# Swaps in a minibinder against MntR

The target is the bacterial transcriptional regulator MntR.

Target sequence: MEITPTVEDYLKTIFYLQKDGEAVSTSSLAQNLQIKDASVSAMIKKLASNNYINYCSHRGVNLTTSGRNIALNITRKHRLIEIYLNEKLNVSSDKVHTEAEKLEHYVSEDIMKNIEKILGEREFGIHGEKIPALNTN

Starting minibinder sequence: SLDDMTPEEVLESVDEGVEDYEEKLDELDAEGGTALERAAVIFNLKVHLDFMEQYFEQTEVTEEQEARRLEIRAQILALIERAAQ

Folding the sequences together gives this model.
Amino acid sequence: MEITPTVEDYLKTIFYLQKDGEAVSTSSLAQNLQIKDASVSAMIKKLASNNYINYCSHRGVNLTTSGRNIALNITRKHRLIEIYLNEKLNVSSDKVHTEAEKLEHYVSEDIMKNIEKILGEREFGIHGEKIPALNTN
Amino acid sequence: SLDDMTPEEVLESVDEGVEDYEEKLDELDAEGGTALERAAVIFNLKVHLDFMEQYFEQTEVTEEQEARRLEIRAQILALIERAAQ
């Protein structure tokens, strides 16, 4: 399946909602994405059939390794774009989250490499969150 | 890092990116792209510009390389203006 902005948002949201490996309920996912339960159920079936998530009977869904890698990549993009917006484009720290949410799905890996070169090495985002490392080597 | 690239490698990388975003704008103009899609093109072009400008501020280059930088800069600024319409 194609990795669309919608797919990325689902996987990122599942990643953020997991606590200590616990499954994420579909109702919690629907609430956080602000969409209908039926839409979530349909997408969950697609994600499971493409091996991005697993069903955890009675408890919801978990990410596979493939799904987690996508979620970590988009989370890394989000954090680096926030820093760039704040430091290079003077977007206030209160607004960088919203702007990064809009942009993260439309920034290529080549552009992300340029952002990384401009910013230099960073371990933490604007709000103190750890920036995920990627095993891209 | 920027230290690992030659001026020719930077110019080629940015020039390739400019071509990609010009093609993207052609697609958006033909199909009626959203404001968000256009804002994303502007953001990406600004990153290319910043990357090239930062490198050239720190690096000795030939007159030919400087002229090429100015040409690419003008192309980027024109594409940004086009995307904003």

All structures and binding effects described here are predicted by a model, and none has been measured in an experiment.

## F51Y

The first mutant adds a hydroxyl to F51, a residue on the binder's second helix that rests against target N114, K117 and I118. It is a better predicted binder than the starting design and becomes the running best. Y51 touches the same residues, so the contacts alone do not explain the gain. Tyrosine may suit this partly polar patch because it keeps a ring against I118 while offering a polar tip to its surroundings.

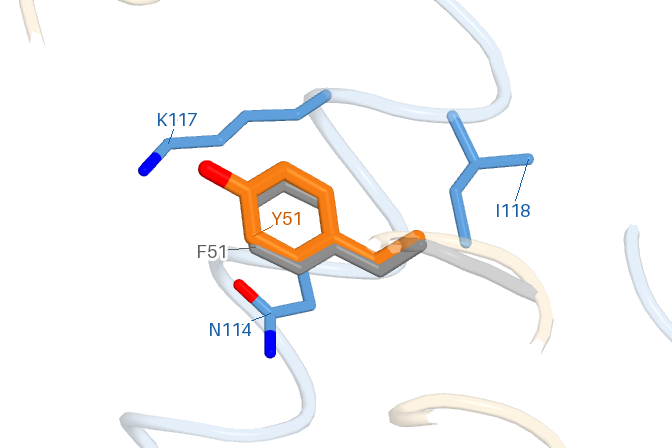
F51Y is shown with the old side chain in gray, the new one in orange, and target N114, K117 and I118 in blue. Only one of the repeated predictions is pictured each time, with dashes for its possible hydrogen bonds; the description keeps to bonds found in a majority of the models.

## Y21N

Y21, on the binder's first helix, only grazes target S108 and I111. With asparagine in its place, the mutant ranks lower than the running best and is set aside. N21 makes no consistent contact with the target, and binder N44 loses its hydrogen bond to the backbone of target Y106. The ring may therefore help to position neighboring side chains, despite its light direct contact.

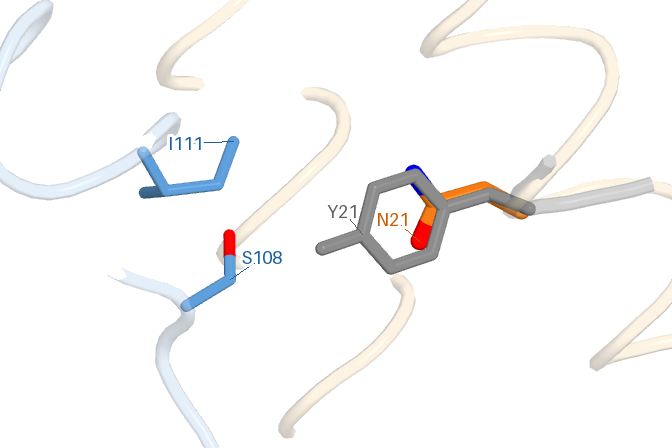
Y21N is shown beside target S108 and I111.

## N44Q

This swap lengthens N44, a second-helix residue that hydrogen bonds to the backbone of target Y106 and lies against target I111. The mutant is more likely to bind, by the model, and N44Q joins F51Y in the running best. Q44 keeps both interactions, adds a hydrogen bond to the backbone of target S108, and also meets target V107. The extra methylene probably lets the amide reach more of this loop's backbone.

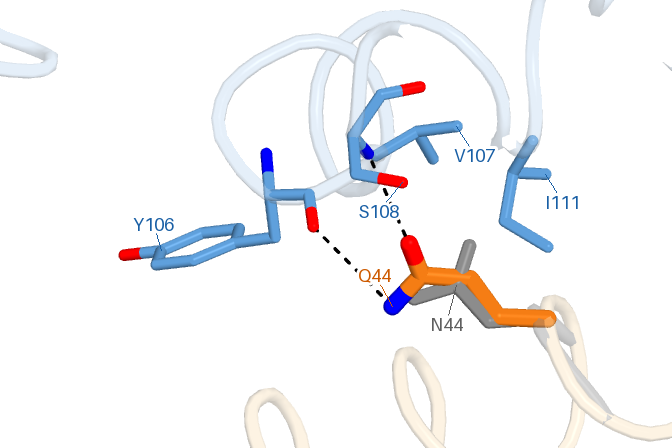
N44Q is shown with target Y106, V107, S108 and I111.

## A40Q

Binder A40, a helical turn before Q44, sets its methyl group against target Y106. Replacing it with glutamine gives a poorer predicted binder, so alanine stays. Q40 still touches Y106 and forms a hydrogen bond to the backbone of target K102. However, binder L36 loses contact with Y106, and binder Q44 loses its bond to that residue's backbone. The longer side chain seems to disturb the fit around Y106 at a cost that its new bond does not repay.

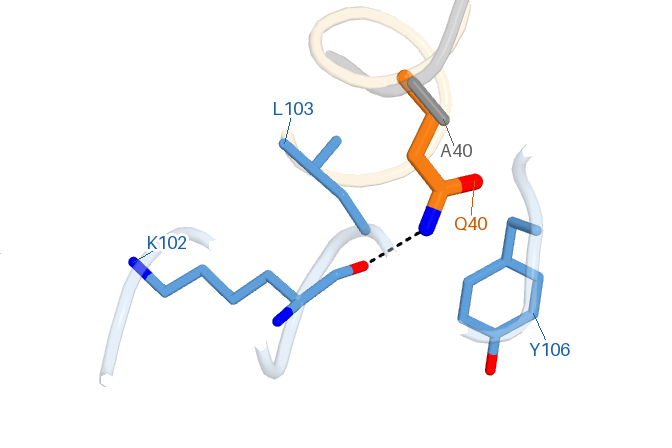
A40Q is shown with target K102, L103 and Y106.

## Y21H

Here histidine replaces binder Y21, the residue that brushes target S108 and I111. The mutant ranks about level with the running best, which keeps its tyrosine. H21 settles against I111. Together with the asparagine result, this suggests that an aromatic ring is useful at this position, though it need not be tyrosine's.

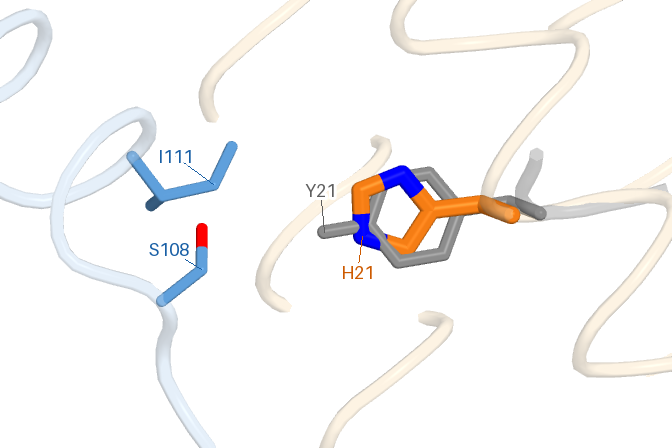
Y21H appears next to target S108 and I111.

## F43M

F43 projects from the binder's second helix into a hydrophobic patch formed by target I81, Y84, L85, L89, L103, V107 and I115. The methionine mutant is far less likely to bind, by the model, and is dropped. M43 retains contact only with I81 and Y84. Methionine is also nonpolar, so the likely problem is shape: a slender, flexible chain may fill this patch less well than a broad, rigid ring.

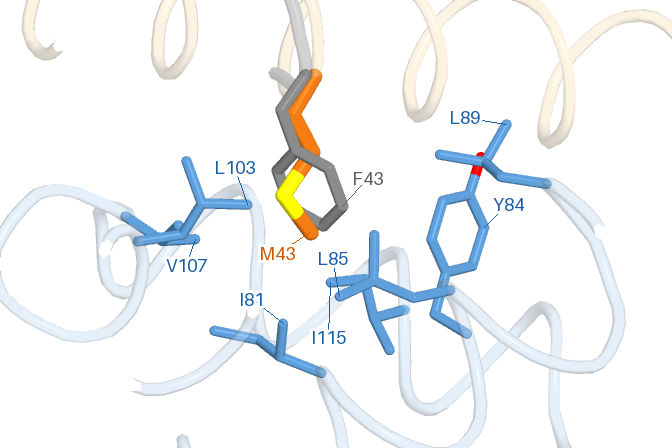
F43M is shown among target I81, Y84, L85, L89, L103, V107 and I115.

## A39F

This swap puts phenylalanine in place of A39, a second-helix residue that only just reaches target L103. The mutant ranks lower, and the running best is unchanged. F39 makes fuller contact with L103, so the contacts do not account for the decline. One possibility is that a bulky group is awkward to accommodate at this edge of the interface.

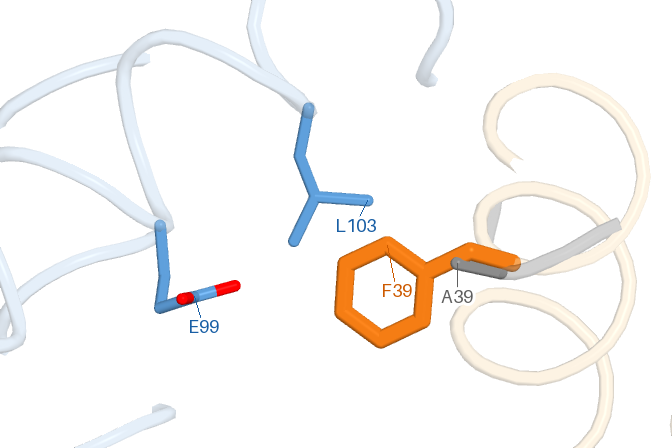
A39F is shown near target E99 and L103.

## D50W

D50, on the binder's second helix, hydrogen bonds to target Y84 and leans on target I118. Tryptophan at this position makes a far poorer predicted binder, and the swap is discarded. The model cannot place the mutant on the target with confidence, so no new contacts can be described. Loss of the carboxylate that pairs with Y84, crowding by the large indole, or both could be responsible.

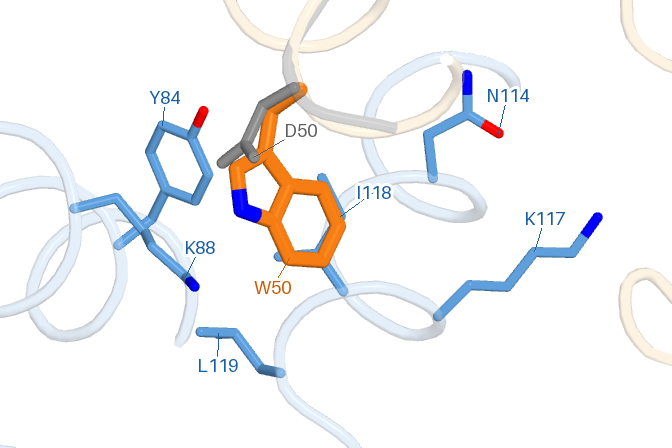
D50W is laid onto the earlier design's pose, with target Y84, K88, N114, K117, I118 and L119 drawn.

## V47R

Binder V47 lies between F43 and D50 along the second helix, and in the running best it touches target Y84, I111, N114 and I115. When it becomes arginine, the mutant ranks far lower and is not kept. No reliable bound arrangement emerges. A long, charged side chain is probably a poor match for a compact space lined mostly by nonpolar groups.

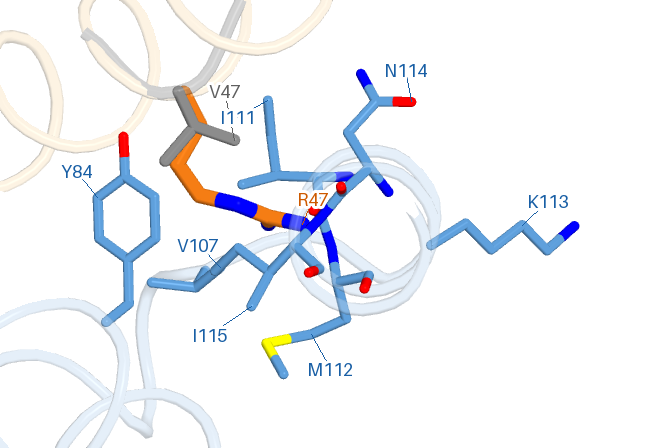
V47R is overlaid on the earlier design's pose, among target residues including Y84, I111, N114 and I115.

## D50A

This mutant trims binder D50 to alanine, removing the carboxylate from the residue that bonds to target Y84 and touches target I118. By the model, it is far less likely to bind, so aspartate remains. A50 has no hydrogen bond to Y84 and only skims Y84 and I118. Since a small replacement and a large one both cost heavily, crowding cannot be the whole explanation, and the aspartate's own interactions appear to matter.

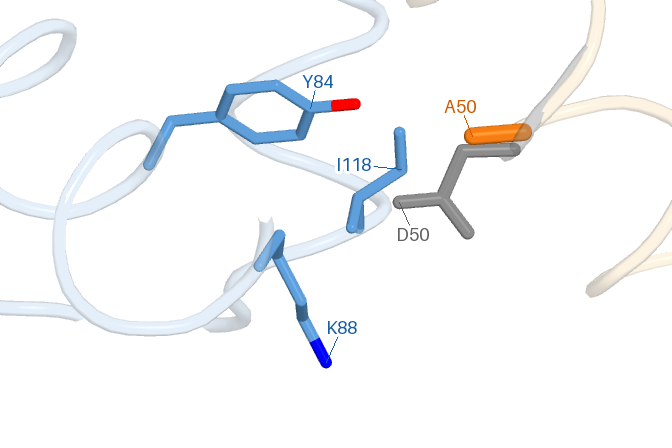
D50A is shown with target Y84, K88 and I118.

## Y51N

Binder Y51, which lies across target N114, K117 and I118, is changed to asparagine. The result is a far poorer predicted binder, and the running best retains tyrosine. N51 makes only faint contact with N114 and I118 and no longer reaches K117. Compared with phenylalanine and tyrosine, it suggests that the ring supplies the main interaction, and that a polar group helps only as an addition to it.

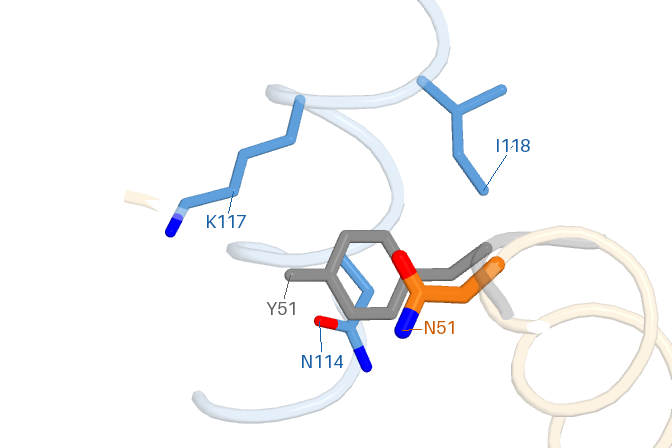
Y51N is shown against target N114, K117 and I118.

## A39V

Valine is a modest enlargement of binder A39, which has only glancing contact with target L103. This mutant ranks lower than the running best and is left behind. V39 touches L103 just as lightly, so the contacts offer no explanation. Both larger residues fare worse than alanine, which may reflect limited room or alanine's stronger preference for a helix.

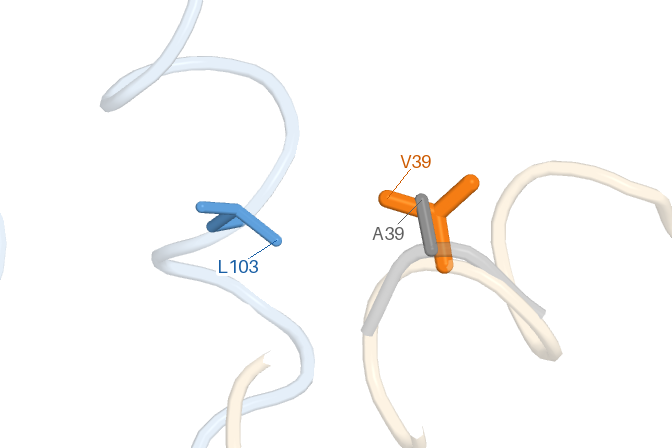
A39V is shown beside target L103.

## H48N

H48, on the binder's second helix, rests against target I111 and is swapped here for asparagine. The mutant is a better predicted binder, and the running best now carries F51Y+N44Q+H48N. N48 gives up the contact with I111 and forms a hydrogen bond to target N114. Elsewhere, the binder's loop residue L2 loses contact with target K117. The short amide seems well placed to pair with N114, and that bond plausibly outweighs the lost packing.

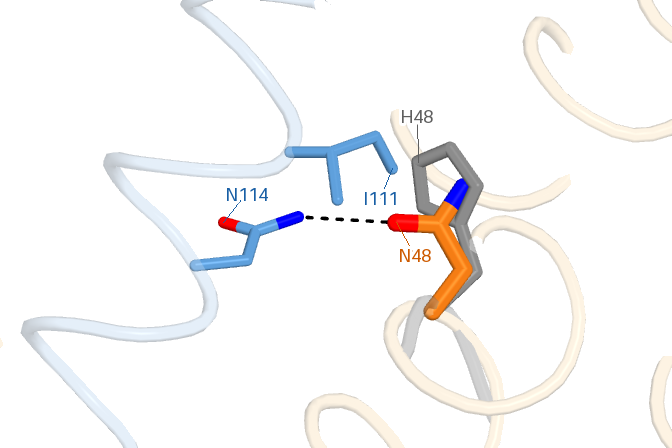
H48N is shown with target I111 and N114.

## F43L

Leucine now replaces binder F43, the ring that contacts target I81, Y84, L85, L89, L103, V107 and I115. The mutant is about as likely to bind as the running best, by the model, and phenylalanine is retained. L43 touches only Y84 and L103, while the backbone of binder K46 gains a hydrogen bond to target Y84.

Leucine and methionine both give up much of the ring's contact, so that loss alone cannot explain the methionine result. Leucine's branched shape or the new hydrogen bond may compensate. The two mutants also differ at binder position 48, which limits the comparison.

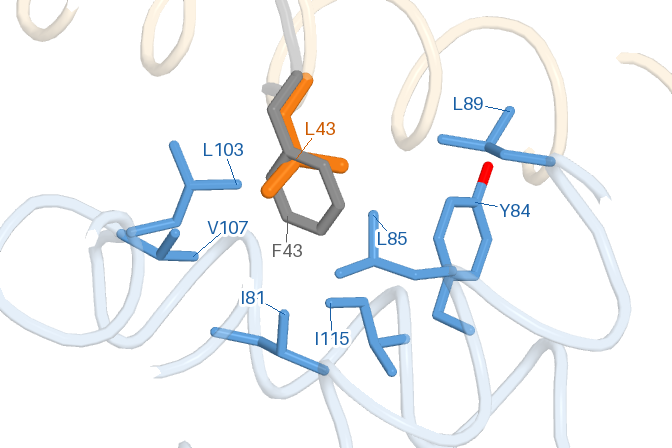
F43L is shown among target I81, Y84, L85, L89, L103, V107 and I115.

## V47M

This swap gives binder V47 a longer nonpolar side chain where it meets target Y84, I111, N114 and I115. The mutant ranks far below the running best, so valine stays. The model finds no convincing way to seat it on the target. Because methionine is uncharged, length or shape is a more likely common cause than charge for this result and that of V47R.

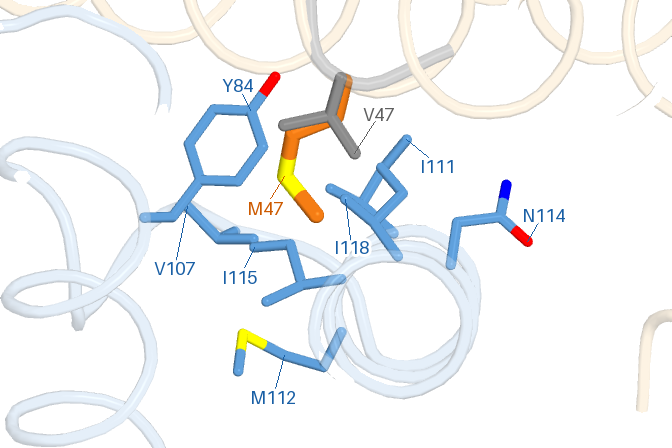
V47M is laid onto the earlier design's pose, with target residues including Y84, I111, N114 and I115.

## V47F

Phenylalanine takes the place of binder V47, bringing a ring to the position that touches target Y84, I111, N114 and I115. This is a far poorer predicted binder and is not carried forward. Its placement on the target is too uncertain to assign contacts. Charged, flexible and aromatic replacements all cost heavily and all are larger than valine, which points to a tight limit on space.

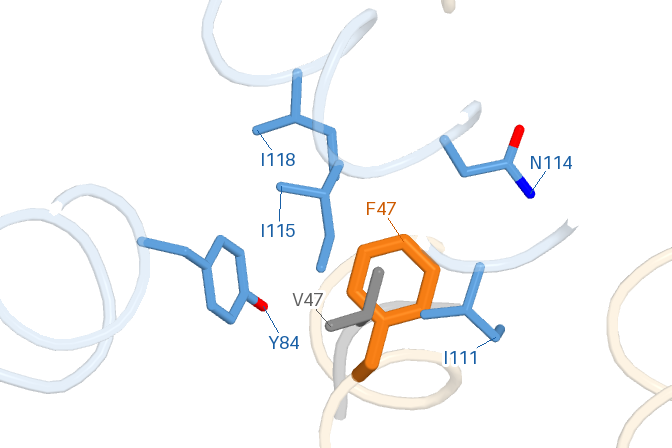
V47F is shown with target Y84, I111, N114, I115 and I118.

## L36A

L36, near the start of the binder's second helix, lies against target K102 and Y106. Shortening it to alanine leaves the ranking essentially unchanged, and the running best keeps leucine. A36 scarcely reaches either target residue, which suggests that the leucine's contacts at this end of the interface contribute little.

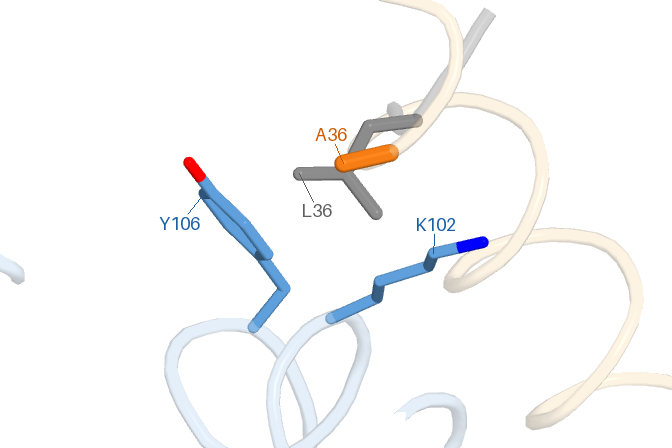
L36A is shown beside target K102 and Y106.

## F51Y+N44Q+H48N

The best design overall combines F51Y+N44Q+H48N. It is a far better predicted binder than the starting design, and the model is confident in its interface.

Final sequence: SLDDMTPEEVLESVDEGVEDYEEKLDELDAEGGTALERAAVIFQLKVNLDYMEQYFEQTEVTEEQEARRLEIRAQILALIERAAQ

The binder's second helix supplies most of the contacts. In this structure, binder D50 forms a salt bridge with target K88 as well as its hydrogen bond to target Y84, and binder Q54 touches target I118. Outside that helix, binder Y21 rests on target I111, and binder D3 forms a salt bridge with target K117. No swap tests D3 or Q54, so their importance is unknown.

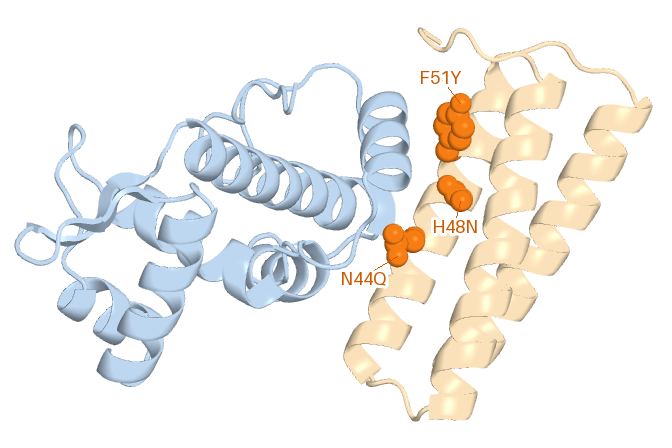
The whole final complex is shown with the target in pale blue, the binder in pale orange, and the side chains that differ from the start as orange spheres.

## What MntR wants from a binder

The predictions favor a helix with a closely fitted nonpolar center at binder positions 43 and 47. Position 47 calls for a compact side chain such as valine against target Y84, I111 and I115. At position 43, phenylalanine covers the hydrophobic patch most broadly, and leucine ranks about as well. Position 51 favors an aromatic ring across target N114, K117 and I118, with tyrosine ahead of phenylalanine.

Around that center, the model favors polar side chains of the length needed to reach their partners. These are glutamine at 44 for the backbone of target Y106 and S108, asparagine at 48 for target N114, and aspartate at 50 for target Y84 and K88. Binder position 21 appears to benefit from a ring, whereas position 36 accepts either leucine or alanine.

The largest predicted losses come from enlarging binder V47, replacing D50, trading the ring at 51 for asparagine, or placing methionine at 43. The predictions also favor leaving binder positions 39 and 40 as alanine, since the larger side chains tried there rank lower even when they add a contact of their own.